# Minibinder designs against a probable NarL family response regulator

The target is a probable NarL family two-component response regulator from bacteria, possibly just one domain of it.

Target sequence: MNNNMEIENNYDLTDREIEVLKLIVAGQSNKAIGKKLFITHHTVKAHLTQIYKKLGVENRTSAAIKAKDDGIIPHQDSKQP

Starting binder: NKKKKKKKKYKKAKKKYKKALKKALKSGDSDVLRLYSKNGDNFIDLAVTALEKVYTGNEGKITDDQLEALSLAERLAQ

A model of the two together, with the target as the first chain:
Amino acid sequence: MNNNMEIENNYDLTDREIEVLKLIVAGQSNKAIGKKLFITHHTVKAHLTQIYKKLGVENRTSAAIKAKDDGIIPHQDSKQP
Amino acid sequence: NKKKKKKKKYKKAKKKYKKALKKALKSGDSDVLRLYSKNGDNFIDLAVTALEKVYTGNEGKITDDQLEALSLAERLAQ
């Protein structure tokens, strides 16, 4: 199996999807995300649906865990000097 | 009834977002120009199709380009 291909193919997240995913990891509600990004919470749900599909998960908790585990979004512990 | 209210909300949002995208195109918004250069006159339809899918519960069928166009329209309509 060719090495590295799986991660890039499985994720292919847009810049906006990474923004949304960062806010999910930070524990923000769909309404709070919509306020920050100037979109409706319905559109936040649409972004989440695309994120779940690309990450191969079914809910926001799994998405947040996968984002941290796969290094898409840094862990808080990565802030050490 | 609920179906009539939802369809009316969809039509209002559709009109607002089409107007915002057209206005931004005329003013030279760089994100809108990029969508236009990529998609031609169909760029507004990308946003409209995404909006329809949101209102019909078909979010899983929205493409990245469609969702980008809708998100941009919502931001511009603020």

All structures and binding outcomes here are computed predictions, not measurements.

1. Replacing binder residue S30 with proline (S30P) leaves the ranking about level with the starting design, which remains the reference for comparison. S30 lies in helix 2 and has no lasting contact with the target. The model cannot place the variant reliably, so the tie says little about how proline is accommodated.

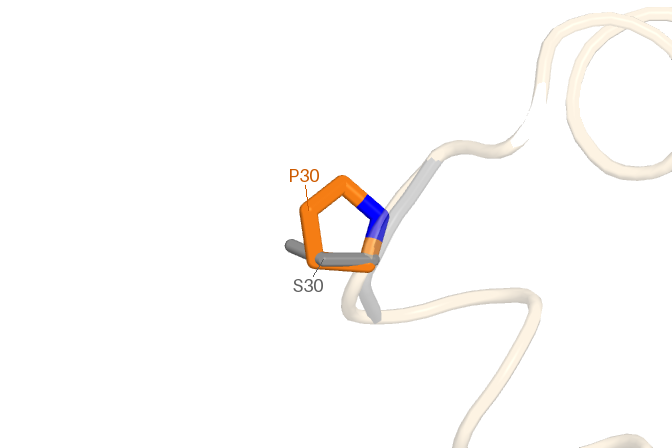
S30P, with the old side chain in gray and the new one in orange; target residues, blue in other close-ups, are too distant to be drawn. Only one of the repeated predictions is pictured each time, with dashes for its possible hydrogen bonds; the text goes by what most predictions agree on, which may be fewer bonds.

2. Together, E59A, G60K, S71G and E74K rank worse. In the reference, binder helix 4 makes hydrogen bonds from S71 to target H47 and from E74 to target T40 and T43. In the preceding loop, E59 rests on target A46 and the G60 backbone bonds to target K53. The variant has no dependable pose. Lost hydrogen bonds on helix 4 are a plausible cause, but no replacement is isolated.

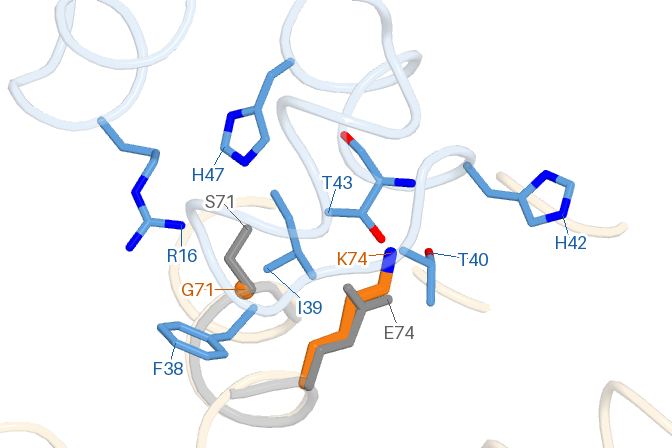
E74K and S71G overlaid on the reference pose, near target T40, T43 and H47.

3. E59K, G60L, S71D and Q78Y are predicted to strengthen binding greatly, and this design becomes the reference. D71 keeps the hydrogen bond to target H47, and its negative charge adds a salt bridge to target R16. K59 lies across target K45, A46 and T49, while L60 trades the backbone bond to target K53 for packing against target T49. At the binder's C-terminus, Y78 rests on target F38, which glutamine only grazed. The salt bridge and the broader packing may both contribute.

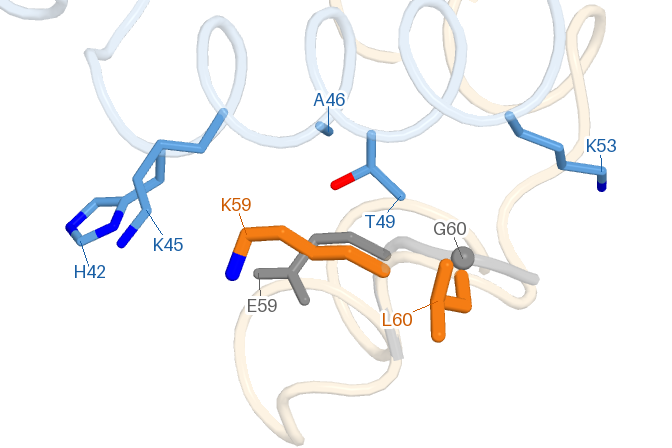
E59K and G60L beside target K45, A46, T49 and K53.

4. With I62E and Y78Q, the design ranks lower and is set aside. Loop position 62 keeps its backbone hydrogen bond to target Q50, and Q78 still meets target F38. However, binder K59 loses target K45 and A46, and binder L60 loses target T49. A charge in place of the hydrophobic isoleucine may unsettle this loop, although the two replacements are not separated.

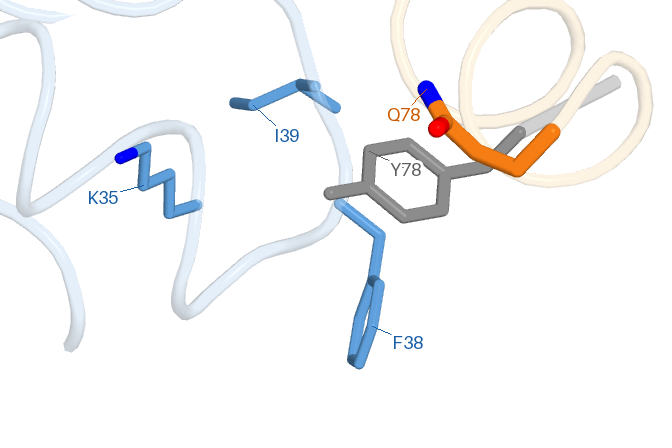
Y78Q with target K35, F38 and I39.

5. K59R, I62L, D71I and Y78F make the design far less likely to bind, by the model, and no reliable complex emerges. Three of the replacements are conservative, whereas isoleucine at 71 can form neither the salt bridge to target R16 nor the hydrogen bond to target H47. D71I is therefore a reasonable but unproven suspect. Design 3 stays the reference.

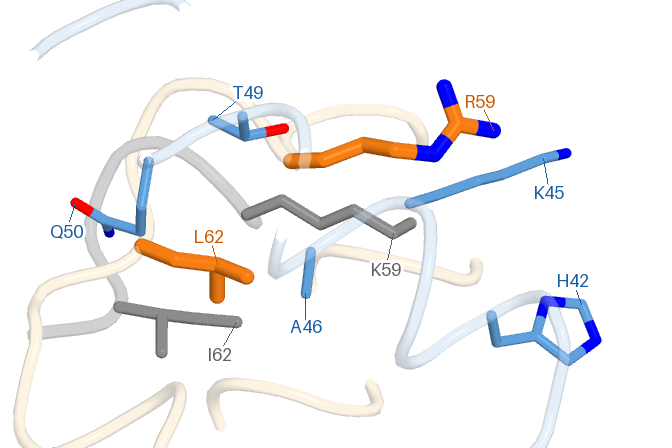
K59R and I62L near target K45, A46, T49 and Q50.

6. The pair D64H and D71A ranks far worse, and the binder's placement becomes uncertain. Both aspartates are on helix 4, where D64 pairs with target K54 and D71 with target R16. Giving up both salt bridges, along with the bond to target H47, probably accounts for the drop, though the positions need not matter equally.

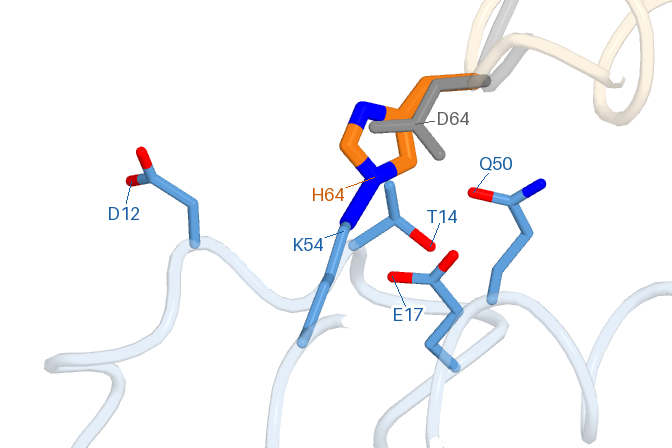
D64H among target T14, E17, Q50 and K54.

7. E74N alone is expected to hurt badly. E74 nestles against target I39, T40 and T43, hydrogen bonding to both threonines and to the backbone of target T40. Asparagine is shorter and neutral, so it likely cannot reach and satisfy these partners as the carboxylate does. This one replacement leaves the model without a convincing pose.

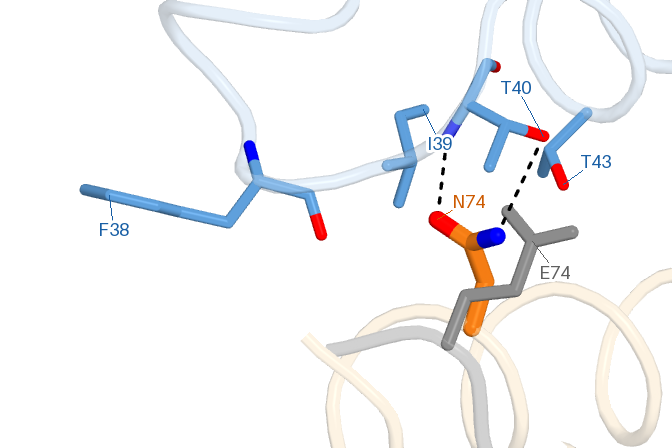
E74N facing target F38, I39, T40 and T43.

8. A design carrying Y17T, V54L, E74T and R75V ranks far lower and cannot be positioned with confidence. In the reference, Y17 in helix 1 brushes target T40, V54 in helix 3 meets target H42, and R75 in helix 4 lies on target F38. Given design 7, the short threonine at 74 could be enough to explain the loss, but the others may add to it.

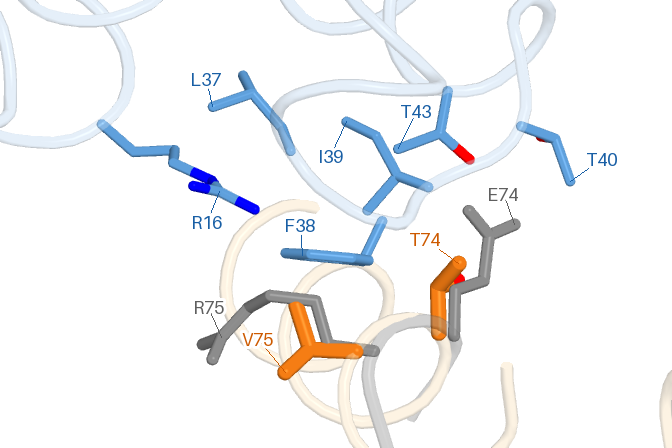
E74T and R75V overlaid on the reference pose, by target R16, F38, T40 and T43.

9. K59R, D64E, D71P and R75G are predicted to weaken binding sharply, with no trustworthy pose. Proline removes the carboxylate that engages target R16 and H47, and glycine removes the side chain lying on target F38. Both also tend to destabilize helices, so binder helix 4 itself may suffer.

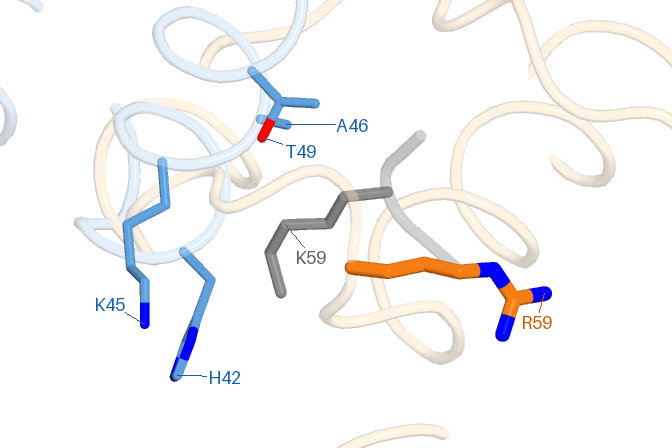
K59R overlaid on the reference pose, with target H42, K45, A46 and T49.

10. V54T, L60G, D64S and Y78Q make little difference to the ranking, so design 3 is retained. T54 only skims target H42 and A46, G60 regains the backbone bond to target K53, and Q78 stays on target F38. S64 loses the salt bridge to target K54. That bridge seems dispensable, perhaps because aspartate at 64 also sits near the like charge of target E17, though gains and losses could be cancelling.

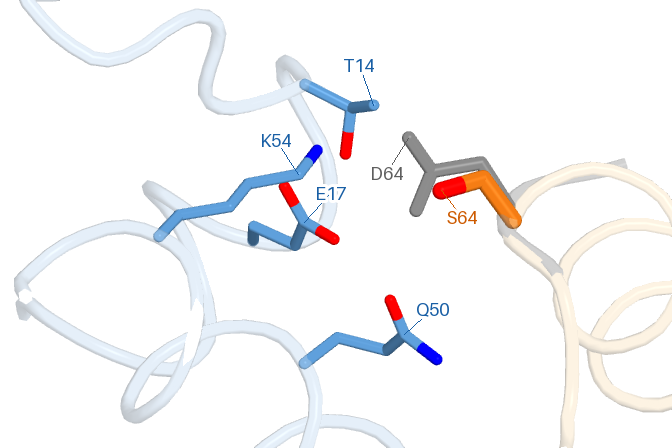
D64S with target T14, E17, Q50 and K54.

11. Combining D29N, L33K, D64S and D71T gives a much lower rank. Binder positions 29, in a loop, and 33, in helix 2, make no persistent target contact before or after. S64 hydrogen bonds to target K54. T71 keeps the bond to target H47 and touches target R16 and I39, but has no charge for a salt bridge. Since design 10 tolerates D64S, suspicion falls on D71T, although indirect effects from 29 and 33 remain possible.

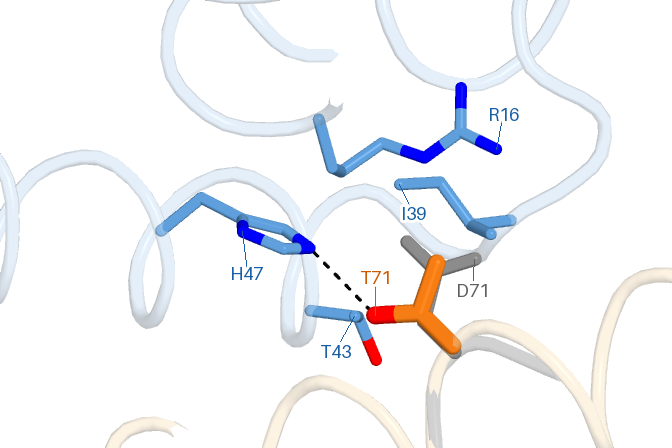
D71T beside target R16, I39, T43 and H47.

12. By the model, D64Q with R75P is much less likely to bind, and its pose is unresolved. Glutamine gives up the charge that pairs with target K54. Proline removes the long side chain that covers target F38 and probably distorts helix 4 right beside binder E74, which may be the more serious change.

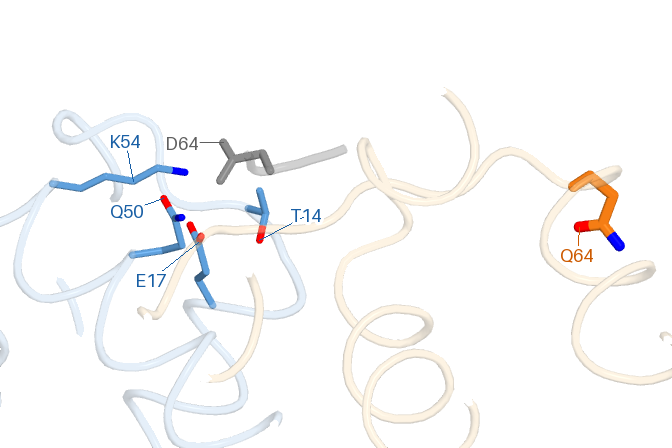
D64Q overlaid on the reference pose, near target T14, E17, Q50 and K54.

13. D71A and E74L are expected to hurt severely. No reliable complex is predicted, and neither nonpolar side chain can reproduce the bonds from D71 to target R16 and H47 or from E74 to target T40 and T43. This stretch of the target appears to need polar partners, for which hydrophobic bulk is a poor substitute.

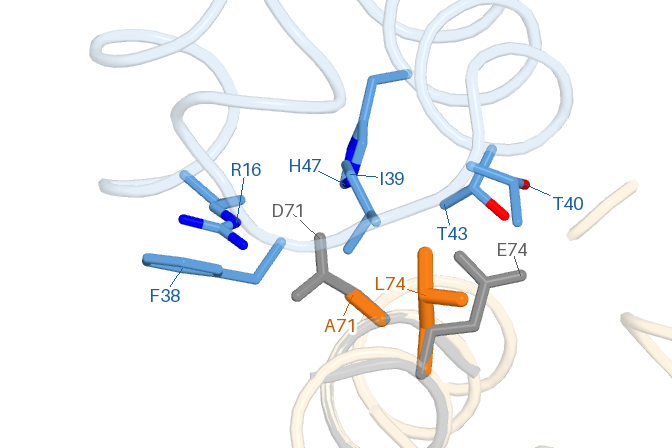
E74L and D71A overlaid on the reference pose, with target R16, T40, T43 and H47.

14. Y17S, K59T, I62D and D64R rank worse than the reference, which is still design 3. S17 and T59 have no stable hold on the target, and D62 loses the backbone bond to target Q50, merely grazing target K53. R64 finds a salt bridge with target D12 but comes close to the positive target K54. Binder L60 leaves target T49, and packing on target T43 passes from binder E74 to L70. The new contacts apparently do not make up for the loosened loop.

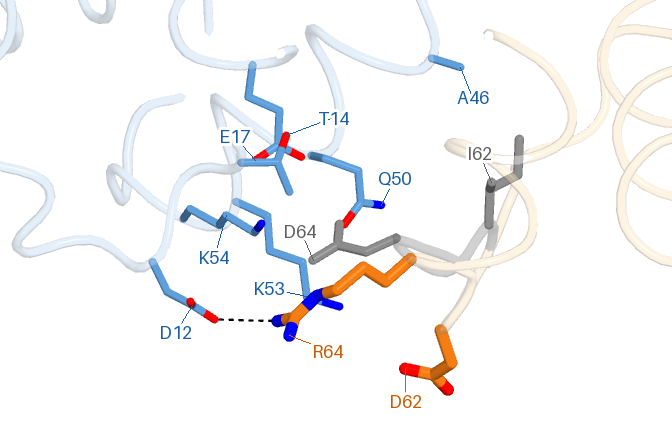
D64R and I62D among target D12, Q50, K53 and K54.

15. L60R plus D64K is expected neither to help nor to hurt, and is not carried forward. R60 makes only glancing contact with target T49 and K53, while K64 faces target K54 with a like charge. Binder K59 slips off target A46 and T49, and binder E74 stops packing against target T43. A tie despite the charge reversal again suggests that position 64 is permissive.

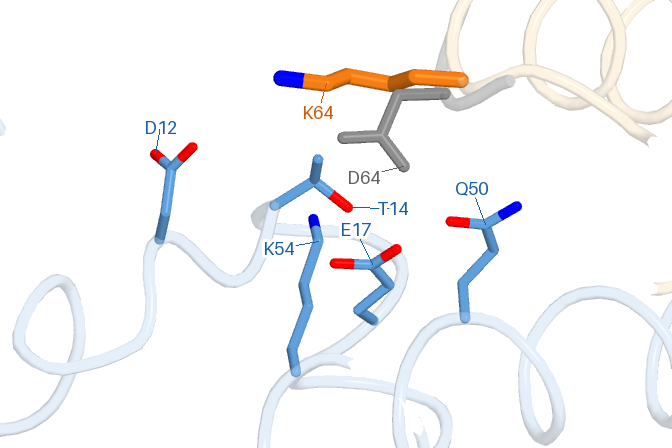
D64K near target D12, E17 and K54.

16. The single replacement R75E ranks far worse and is dropped. Arginine sits near the like charge of target R16, whereas glutamate forms a salt bridge with it, stays against target F38 and gains a hydrogen bond between its own backbone and that of F38. These contacts look favorable and do not explain the result.

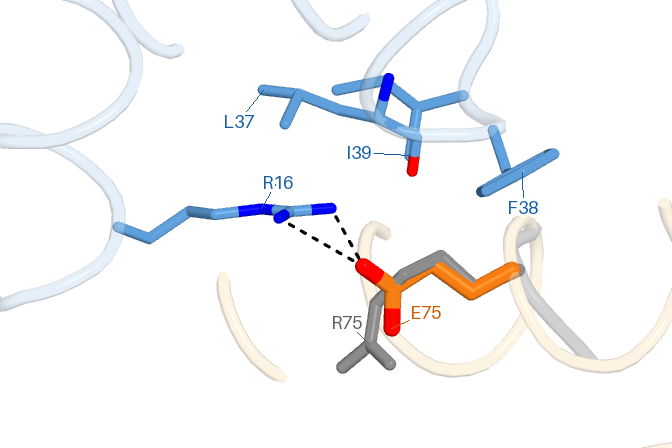
R75E with target R16, L37, F38 and I39.

17. L67I ranks about the same, so leucine stays. In helix 4, either isomer fits against target A46 and H47. Isoleucine also reaches target Q50, to which binder D64 gains a hydrogen bond. Meanwhile, binder K59 and L60 lose target T49, and binder E74 loses its packing on target T43. These shifts may offset one another.

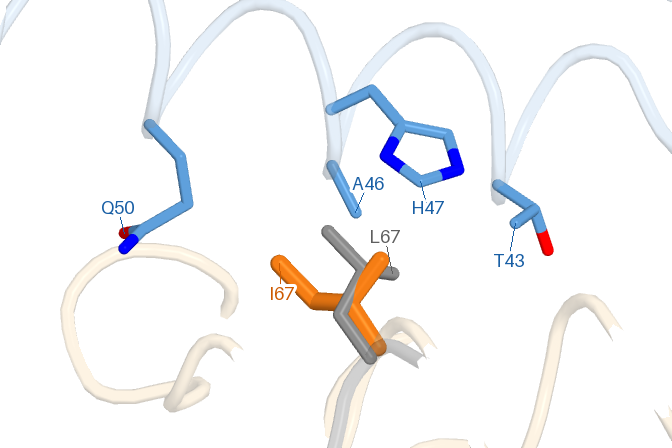
L67I against target T43, A46, H47 and Q50.

18. K53Y and K59E are predicted to strengthen binding, and both enter the new reference. Binder position 53, in helix 3, has no consistent target contact as either residue. E59, a return to the starting residue, keeps target A46 and T49, leaves target K45 and adds a backbone hydrogen bond to target Q50. Binder D71 no longer packs against target R16 but retains the salt bridge. The added bond may help, as may removing two positive charges opposite a lysine-rich target helix, but neither replacement is tested alone.

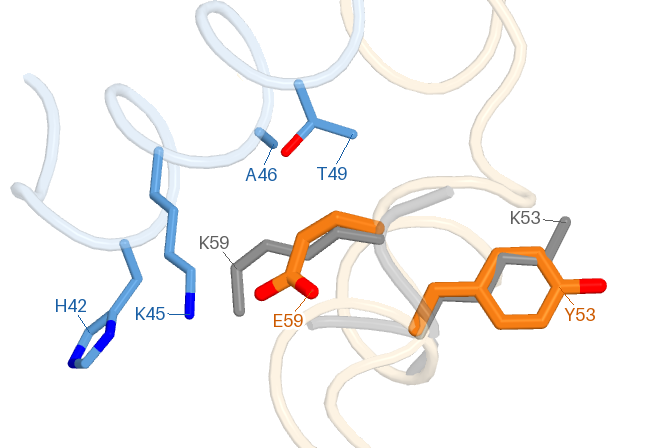
Binder K59E and K53Y, with target H42, K45, A46 and T49.

19. Y78Q, made on design 18, ranks higher and is kept. Glutamine still lies against target F38 and also hydrogen bonds to its backbone, which probably explains the gain. The same replacement shows no such bond in designs 4 and 10, so its value seems to depend on the surrounding sequence.

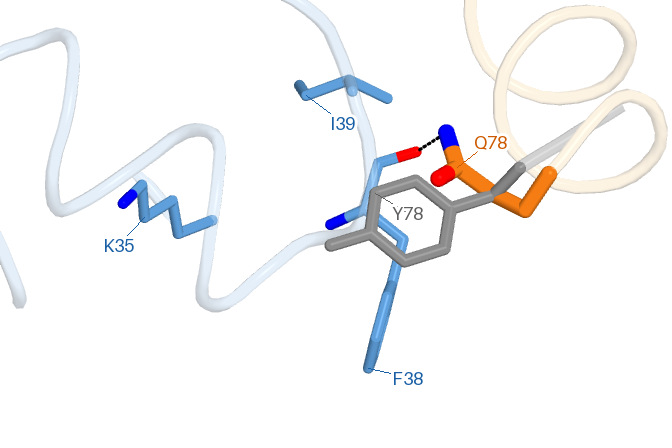
Y78Q next to target K35, F38 and I39.

Design 19 is the best overall, ranking far above the start with a confidently predicted interface. Its net replacements are K53Y, G60L and S71D, since positions 59 and 78 have returned to their starting residues.

Final binder: NKKKKKKKKYKKAKKKYKKALKKALKSGDSDVLRLYSKNGDNFIDLAVTALEYVYTGNELKITDDQLEALDLAERLAQ

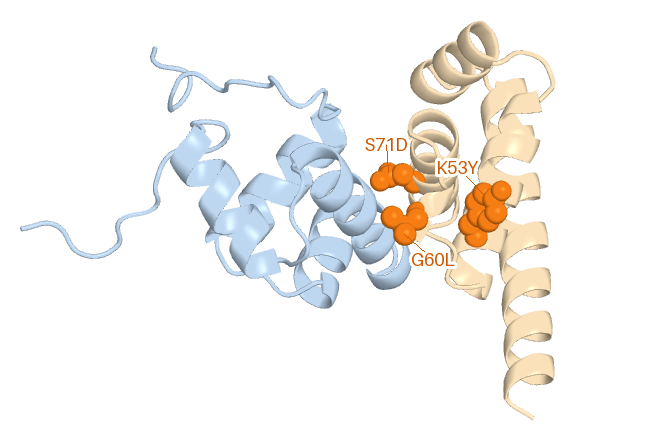
The final complex, with the target in pale blue, the binder in pale orange and side chains that differ from the start as orange spheres.

The predictions favor a binder whose helix 4 presents two carboxylates: a glutamate at 74 for target T40 and T43, and an aspartate at 71 for target R16 and H47. A single replacement supports the role of E74, while the case for D71 rests on combinations. Arginine is favored at 75, against target F38, despite the nearby positive charge. Binder position 67 accepts leucine or isoleucine over target A46 and H47, V54 covers target H42, and a glutamine at 78 can offer target F38 both packing and a hydrogen bond.

In the binder loop, the favored arrangement is E59, L60 and I62, which together cover target A46 and T49 and offer backbone hydrogen bonds to target Q50. Position 64 appears to allow varied polar side chains. The predictions argue against shortening or neutralizing E74 and against reversing the charge of R75. With less certainty, because these changes come only in combination, they also disfavor removing the charge at 71, replacing I62, and putting proline or glycine in helix 4.